# Reading side-chain changes in a minibinder against a winged helix-turn-helix protein

The target is a winged helix-turn-helix domain-containing protein from Sphaerotilaceae, possibly just one domain of it.

Target sequence: MHQEKRTTPEKEAALKALRNEFIGTDAGTQGQRALAALRLFPLTTFELSRCLDVYHPPARIKELRQAGHNIVTLRETVTTEAGVKHSLGKYVLLREAGEERAA

Starting minibinder: DNNEVEITLDFDKNGNLIRVTVEYPDRTEVYDLKGYSKSEAERIVRRIVRRALLEYPEVTIEFKGEGEEVDKWIDFVISVL

The two are predicted to dock like this:
Amino acid sequence: MHQEKRTTPEKEAALKALRNEFIGTDAGTQGQRALAALRLFPLTTFELSRCLDVYHPPARIKELRQAGHNIVTLRETVTTEAGVKHSLGKYVLLREAGEERAA
Amino acid sequence: DNNEVEITLDFDKNGNLIRVTVEYPDRTEVYDLKGYSKSEAERIVRRIVRRALLEYPEVTIEFKGEGEEVDKWIDFVISVL
């Protein structure tokens, strides 16, 4: 059992507060929520969908990258209750658009 | 794929990191880490990750393994990004 994959109550509360700050179902608003949250935490695809109402996380991340944000993707193996292994994405914002790259 | 790098970490059944594969747009590098101490492996992984981030705008890091030791490796990699 990998407890580190759970969202802490503090992280969940912060994500839900951001969800309430940027209300809307359009892709642009979902991207705004994702970016705001990535400034604070690395985010899994699960957290994006369940806590921030970002329903297609890879698509929103691609759009953020196209806007110039440097986001690293981590892929982790997750085993379901049925014993099926699959890959789970986690995203880390390194630099926002317009920021200089560290040497 | 123009500016993408994929870094794959492979683990044995005990969570020991045994191989790192780095897929650059123009070449693939393979690092056999069997027999390395954890600290040696960490230094090598840090160097690989930091160089990829310096040179490429789009980096993906895949962890092919699971368990407590693999989770520690994930935390380590996040810490050196």
């Amino acid at each position: 059992m990998h407890q580190e994959k759970r969202t802490t109550p503090e992280k969940e509360a912060a994500l839900k507060a951001l969800r309430n700050e940027f209300i809307g179902t359009d892709a642009g608003t979902q991207g705004q929520r994702a970016l705001a949250a990535l400034r604070l935490f690395p985010l899994t695809t699960f957290e994006l969908s369940r806590c921030l109402d970002v329903y297609h996380p890879p698509a929103r991340i691609k759009e953020l990258r196209q806007a110039g944000h440097n986001i690293v993707t981590l892929r982790e193996t997750v085993t379901t209750e049925a014993g099926v292994k699959h890959s789970l994405g986690k995203y880390v914002l390194l630099r926002e658009a317009g920021e200089e790259r560290a040497a | 794929d123009n500016n993408e790098v994929e870094i794959t970490l492979d683990f044995d059944k005990n969570g020991n990191l045994i191989r790192v594969t780095v897929e650059y747009p123009d070449r693939t590098e393979v690092y056999d880490l069997k027999g390395y101490s954890k600290s040696e492996a960490e230094r090598i992984v840090r160097r690989i990750v930091r160089r990829a981030l310096l040179e490429y705008p789009e980096v993906t890091i895949e962890f092919k393994g699971e368990g407590e030791e693999v989770d520690k490796w994930i935390d380590f990699v996040i810490s050196v990004l």

All structures and binding outcomes below were computed, and none was measured.

## 1. L54E + I74V

The binder's Leu54, in helix 1, had no lasting contact with the target, while its Ile74, in helix 2, rested against target Glu76. The pair was predicted to boost binding and became the current lead.

Glu54 stayed clear of the target, and Val74 kept the Glu76 contact. Glutamate may suit an exposed site better than leucine, but the contacts did not explain the gain, and neither change can be credited alone.

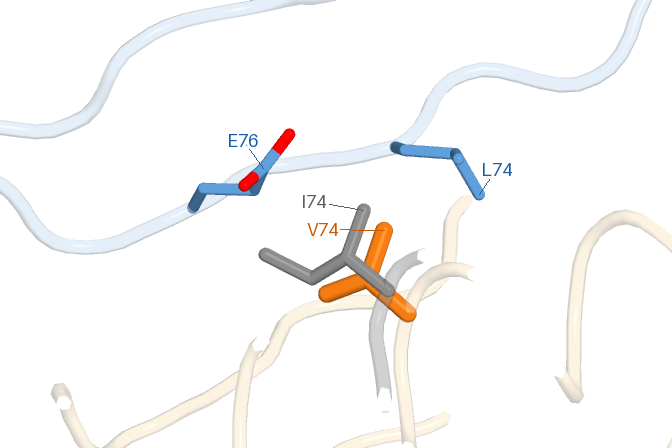
I74V beside target Leu74 and Glu76, with the old side chain gray, the new one orange and target residues blue. The close-ups each come from a single predicted structure, whose polar contacts are dashed; the description keeps to bonds found in a majority of the models.

## 2. D1S + L53V

Asp1, at the binder's N-terminus, did not engage the target, and Leu53 in helix 1 leaned on target Leu94. The calculation favored this variant, so both changes were carried forward.

Ser1 remained uninvolved. Val53 preserved the hydrophobic contact with Leu94 and added a backbone hydrogen bond to target Arg95. A shorter side chain may have let the helix settle closer, although that bond did not appear consistently later and Ser1 could also have contributed.

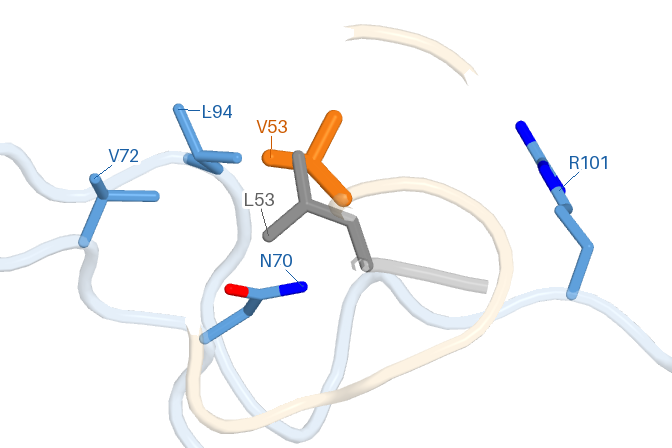
L53V with target Asn70, Val72, Leu94 and Arg101.

## 3. E54R

The binder's Glu54 had no regular partner on the target. Reversing its charge left predicted binding essentially unchanged, and the current lead stood.

Arg54 found no partner either, which suggests that the sign of the charge matters little here.

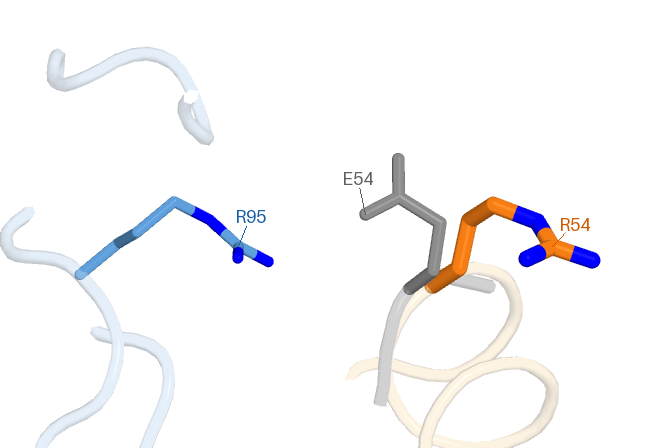
E54R near target Arg95.

## 4. I78L

Ile78, in the binder's helix 2, lay against target Leu74. The calculation had no real preference between the two isomers, so isoleucine stayed.

Leu78 made the same contact, while a salt bridge between binder Glu66 and target Lys85 disappeared. Either branching pattern seemed able to cover the target's leucine.

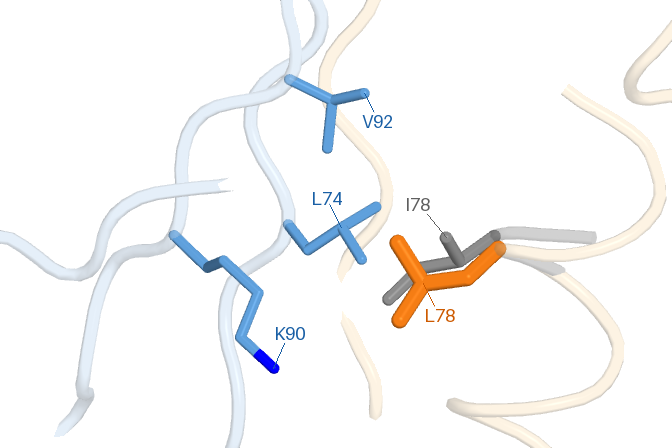
I78L with target Leu74, Lys90 and Val92.

## 5. V59L + E62D

Both positions lie on the binder's strand 4, where Val59 hydrogen-bonded backbone to backbone with target Thr73 and Glu62 rested on target Arg75. Predicted binding held level, and neither change was kept.

Leu59 retained the backbone bond and also reached target Val72, while Asp62 still met Arg75. Strand pairing relies on main-chain atoms, which may explain why these conservative swaps were tolerated.

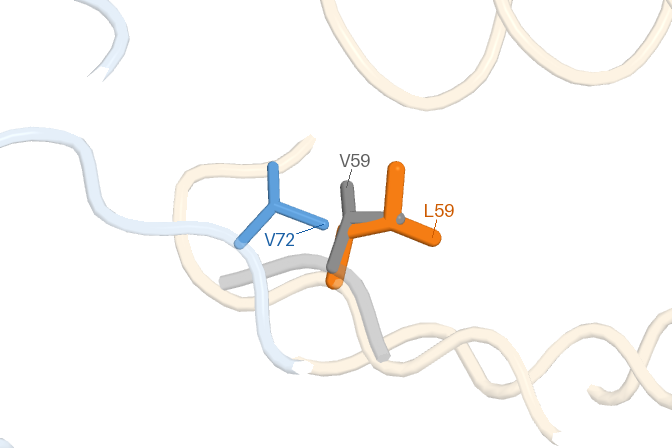
V59L next to target Val72.

## 6. E6R + P57A

Glu6 in the binder's strand 1 grazed target Arg75, and its loop residue Pro57 brushed target Arg65, Asn70 and Ile71. This variant was neither favored nor disfavored, leaving the current lead in place.

Arg6 still skimmed Arg75, Ala57 brushed only Asn70, and binder Glu58 gained a salt bridge with target Arg65. Both altered sites were probably too peripheral to matter much.

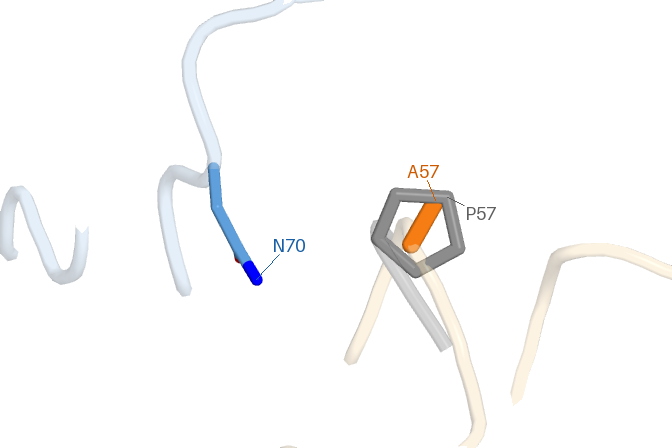
P57A near target Asn70.

## 7. V53M + E54T

The binder's Val53 touched target Leu94 and made the backbone bond to Arg95, while its Glu54 was free of the target. Together these changes were predicted to diminish binding and were dropped.

Met53 kept Leu94 and reached target Arg101 but lost the Arg95 bond, and Thr54 just grazed Arg101. Methionine may be too long for this spot, or threonine, a poor helix former, may have unsettled helix 1. The variant did not separate the two.

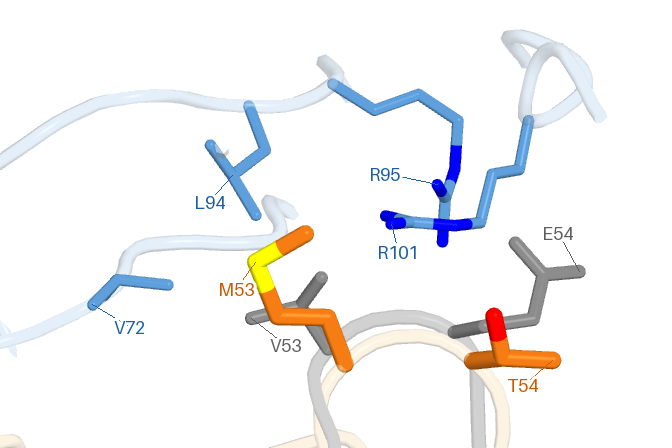
V53M + E54T with target Val72, Leu94, Arg95 and Arg101.

## 8. K64N + L81K

Lys64 on the binder's strand 4 had no stable target contact, whereas its C-terminal Leu81 covered target Val72, Val92 and Leu94. The calculation rated the variant about even with the current lead, which was retained.

Asn64 stayed uninvolved, and Lys81 traded the hydrophobic patch for a backbone hydrogen bond to target Arg101. Binder Arg50 also reached Arg101, Val53 moved from target Leu94 to Asn70, and Pro57 made a backbone bond to target Arg65. Binder Glu58 and Glu66 lost their contacts with Arg65 and Lys85, respectively. The gains and losses may have roughly canceled.

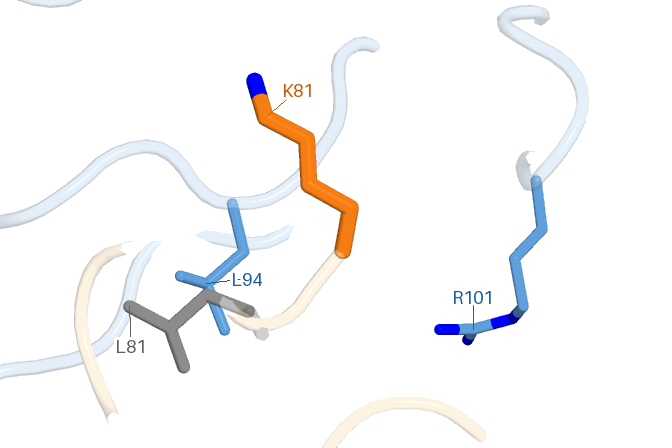
L81K with target Leu94 and Arg101, the old binder overlaid on the new pose.

## 9. E6D + I78V

These changes shortened the binder's Glu6, which grazed target Arg75, and its Ile78, which sat against target Leu74. Predicted binding hardly moved, so the current lead stayed.

Asp6 fell out of reach, and Val78 only brushed Leu74. Snug packing at position 78 was apparently not essential.

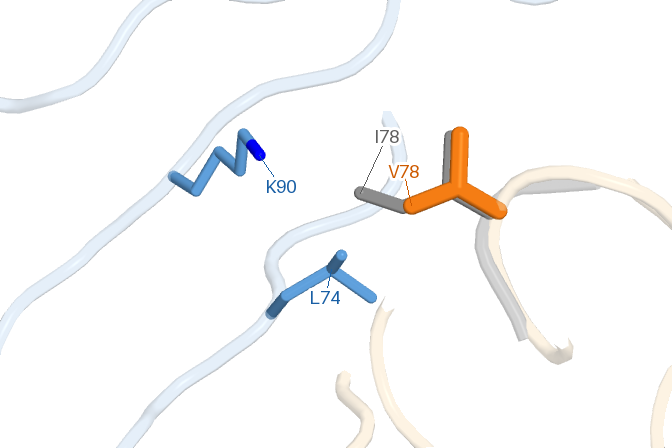
I78V with target Leu74 and Lys90.

## 10. E58I

Glu58, on the binder's strand 4, lay against target Arg65 and had formed a salt bridge with it in some earlier models. Isoleucine here was predicted to boost binding, and this variant took over as the current lead.

Ile58 also rested on Arg65. Arginine's aliphatic stem can accept a nonpolar neighbor, and beta-branched residues suit strands, so either effect could have outweighed an intermittent charge pair.

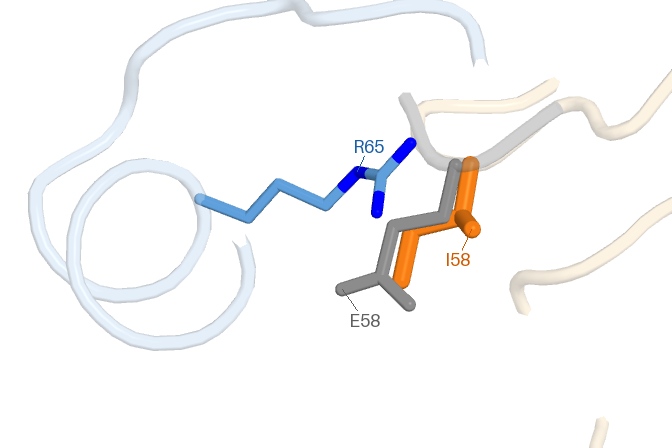
E58I against target Arg65.

## 11. E66V + L81Y

The binder's loop residue Glu66 hydrogen-bonded to target Thr79, and its Leu81 covered target Val72, Val92 and Leu94. The calculation strongly disfavored this pair, and it was discarded.

Val66, with no polar side-chain atoms, lost the Thr79 bond and merely brushed target Thr77. Tyr81 kept only Leu94. New salt bridges from binder Glu6 and Glu62 to target Arg75 did not compensate, nor did binder Ile78 reaching Val92. Since Lys81 had left the same patch without a net penalty, the lost Thr79 bond or tyrosine's bulk seems a likelier cause than the lost hydrophobic contacts alone.

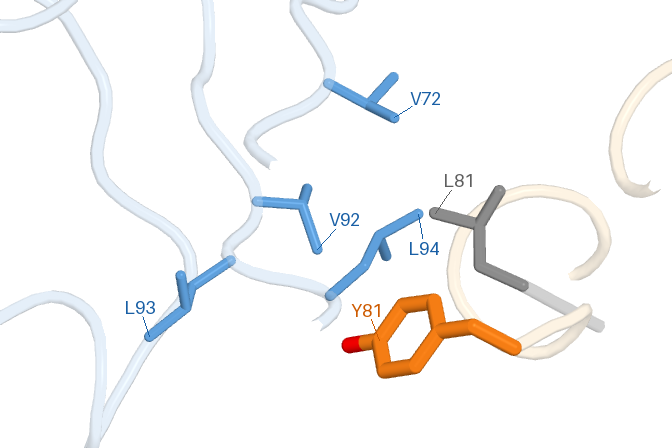
L81Y with target Val72, Val92, Leu93 and Leu94.

## 12. P57Q

Pro57, in the loop before the binder's strand 4, lightly touched target Asn70. Glutamine made no appreciable difference to predicted binding and was not adopted.

Gln57 touched Asn70 just as lightly. Together with the alanine variant, this suggested that the loop does not depend on proline's rigidity.

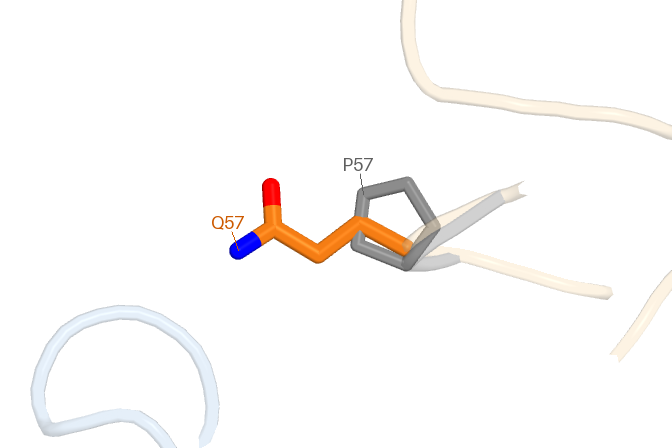
P57Q, with no target residue close enough to be drawn.

## 13. E54F

In the current lead, binder Glu54 only skimmed target Arg101. The calculation was indifferent to phenylalanine here, so glutamate remained.

Phe54 settled against Ala103, the last residue of the target sequence. Contact with a probably mobile chain end may be worth little.

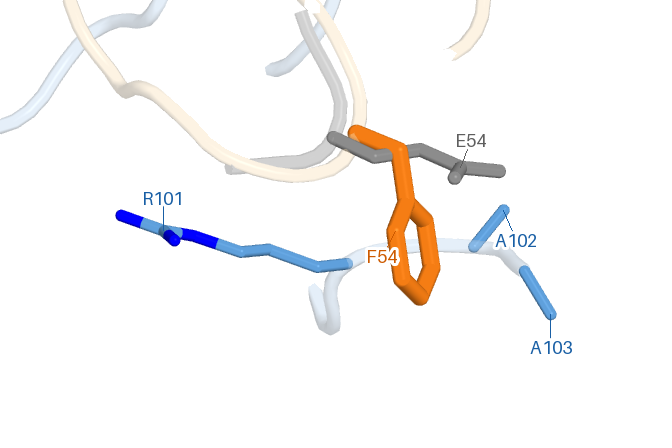
E54F with target Arg101, Ala102 and Ala103.

## 14. F63L

Phe63, on the binder's strand 4, rested on target Leu74 and made backbone hydrogen bonds with Arg75 and Thr77. Leucine was predicted to diminish binding and was set aside.

Leu63 kept backbone bonds to both residues but no longer reached Leu74. Binder Glu62 and Gly65 picked up bonds to Thr77, while Thr60 and Glu62 lost their packing against Arg75 and Ile61 lost Leu74. The phenyl ring probably helped seat the whole strand.

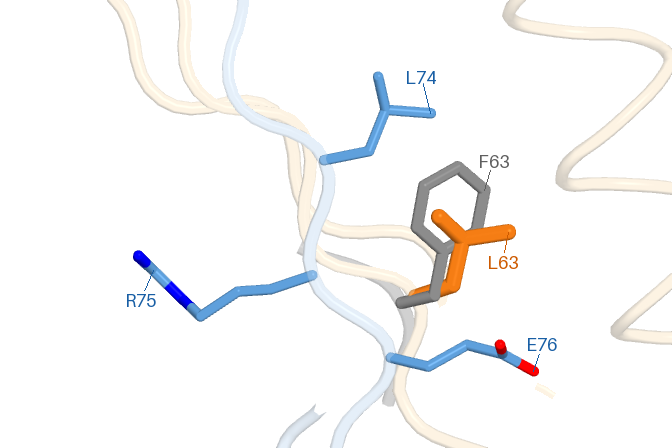
F63L with target Leu74, Arg75 and Glu76.

## 15. F63W

This variant enlarged the binder's Phe63, the ring lying on target Leu74. It was disfavored by the calculation, and phenylalanine was kept.

Trp63 touched Leu74, Arg75 and Glu76 and retained backbone bonding, but the binder moved on the target. Its Glu62 gained a salt bridge with Arg75, and its Lys64 met target Thr77 while coming close to the similarly charged Lys85. Binder Thr60 lost Arg75 and Glu66 lost Thr79, although a repulsion between binder Asp71 and target Glu76 was relieved. Reaching Leu74 was evidently not enough, and the larger ring likely displaced the strand.

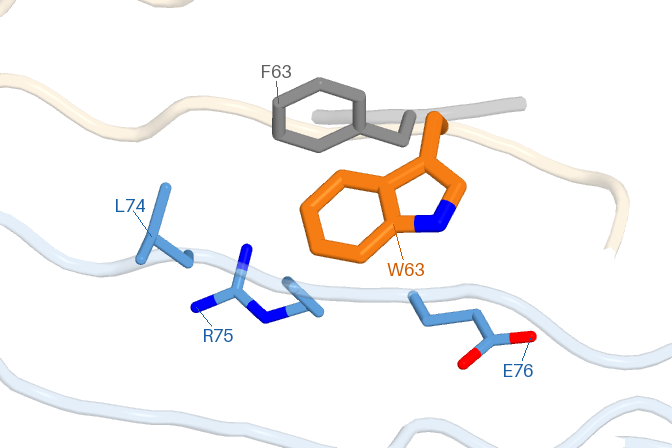
F63W with target Leu74, Arg75 and Glu76.

## 16. V53M + F63Q

The binder's Val53 sat against target Leu94, and its Phe63 lay on target Leu74 while bonding through its backbone to Arg75 and Thr77. The combination was predicted to diminish binding, so the current lead remained.

Met53 swapped Leu94 for target Arg101. Gln63 kept the Arg75 bond and touched target Glu76 but lost Leu74 and Thr77. As the binder repositioned, its Val59 and Leu81 gained backbone bonds to target Arg65 and Arg95, respectively, while its Ile58, Thr60 and Glu66 lost Arg65, Thr73 and Thr79. Both positions had been altered in other disfavored variants, so either change could be responsible.

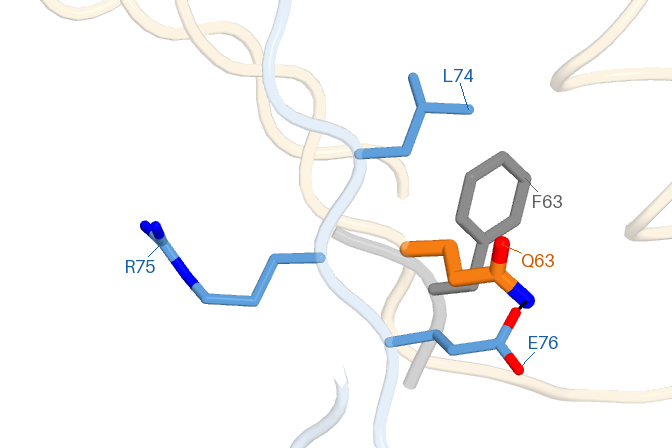
F63Q with target Leu74, Arg75 and Glu76.

## The final design and what this target wants

The best design was variant 10, carrying D1S + L53V + L54E + E58I + I74V. The calculation favored it over the start by a wide margin and modelled its interface with confidence.

Final sequence: SNNEVEITLDFDKNGNLIRVTVEYPDRTEVYDLKGYSKSEAERIVRRIVRRAVEEYPIVTIEFKGEGEEVDKWVDFVISVL

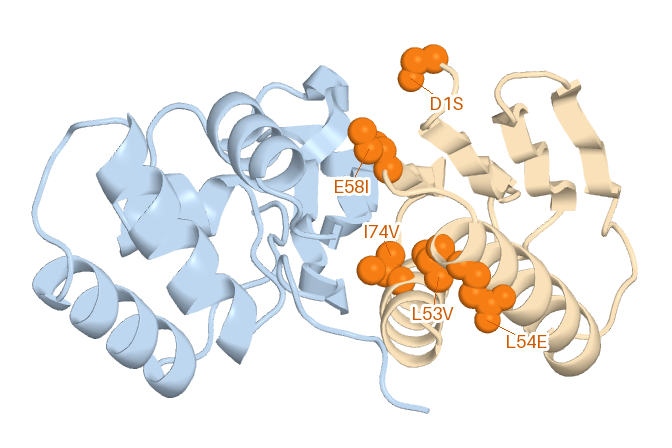
The final complex, with the target pale blue, the binder pale orange and side chains that differ from the start as orange spheres.

The predictions favor a binder that pairs strands with the target, with binder Val59, Ile61 and Phe63 bonding through the backbone to target Thr73, Arg75 and Thr77. Along that strand, binder Thr60 and Glu62 meet Arg75, while Ile61 and Phe63 cover target Leu74. Phenylalanine was preferred at 63 over both leucine and tryptophan. At 58, isoleucine was preferred over glutamate despite facing the target's Arg65, the only gain traced to a single change.

Around the strand, the favored design uses aliphatic side chains: binder Val53 on target Leu94, Val74 on Glu76, Ile78 on Leu74, and Leu81 on Val72, Val92 and Leu94. A hydrogen-bonding side chain at binder position 66 looks worth keeping, since every variant that lost its bond to target Thr79 was disfavored. Binder Asp71 forms a salt bridge with target Lys5 but also sits near the like-charged Glu76.

Binder positions 6, 54, 57 and 78 tolerated several substitutions. The predictions argue against resizing Phe63, against E66V + L81Y and, less certainly, against methionine at 53, which was never tried alone. Extra contacts at the edges of the interface were not enough on their own to boost predicted binding.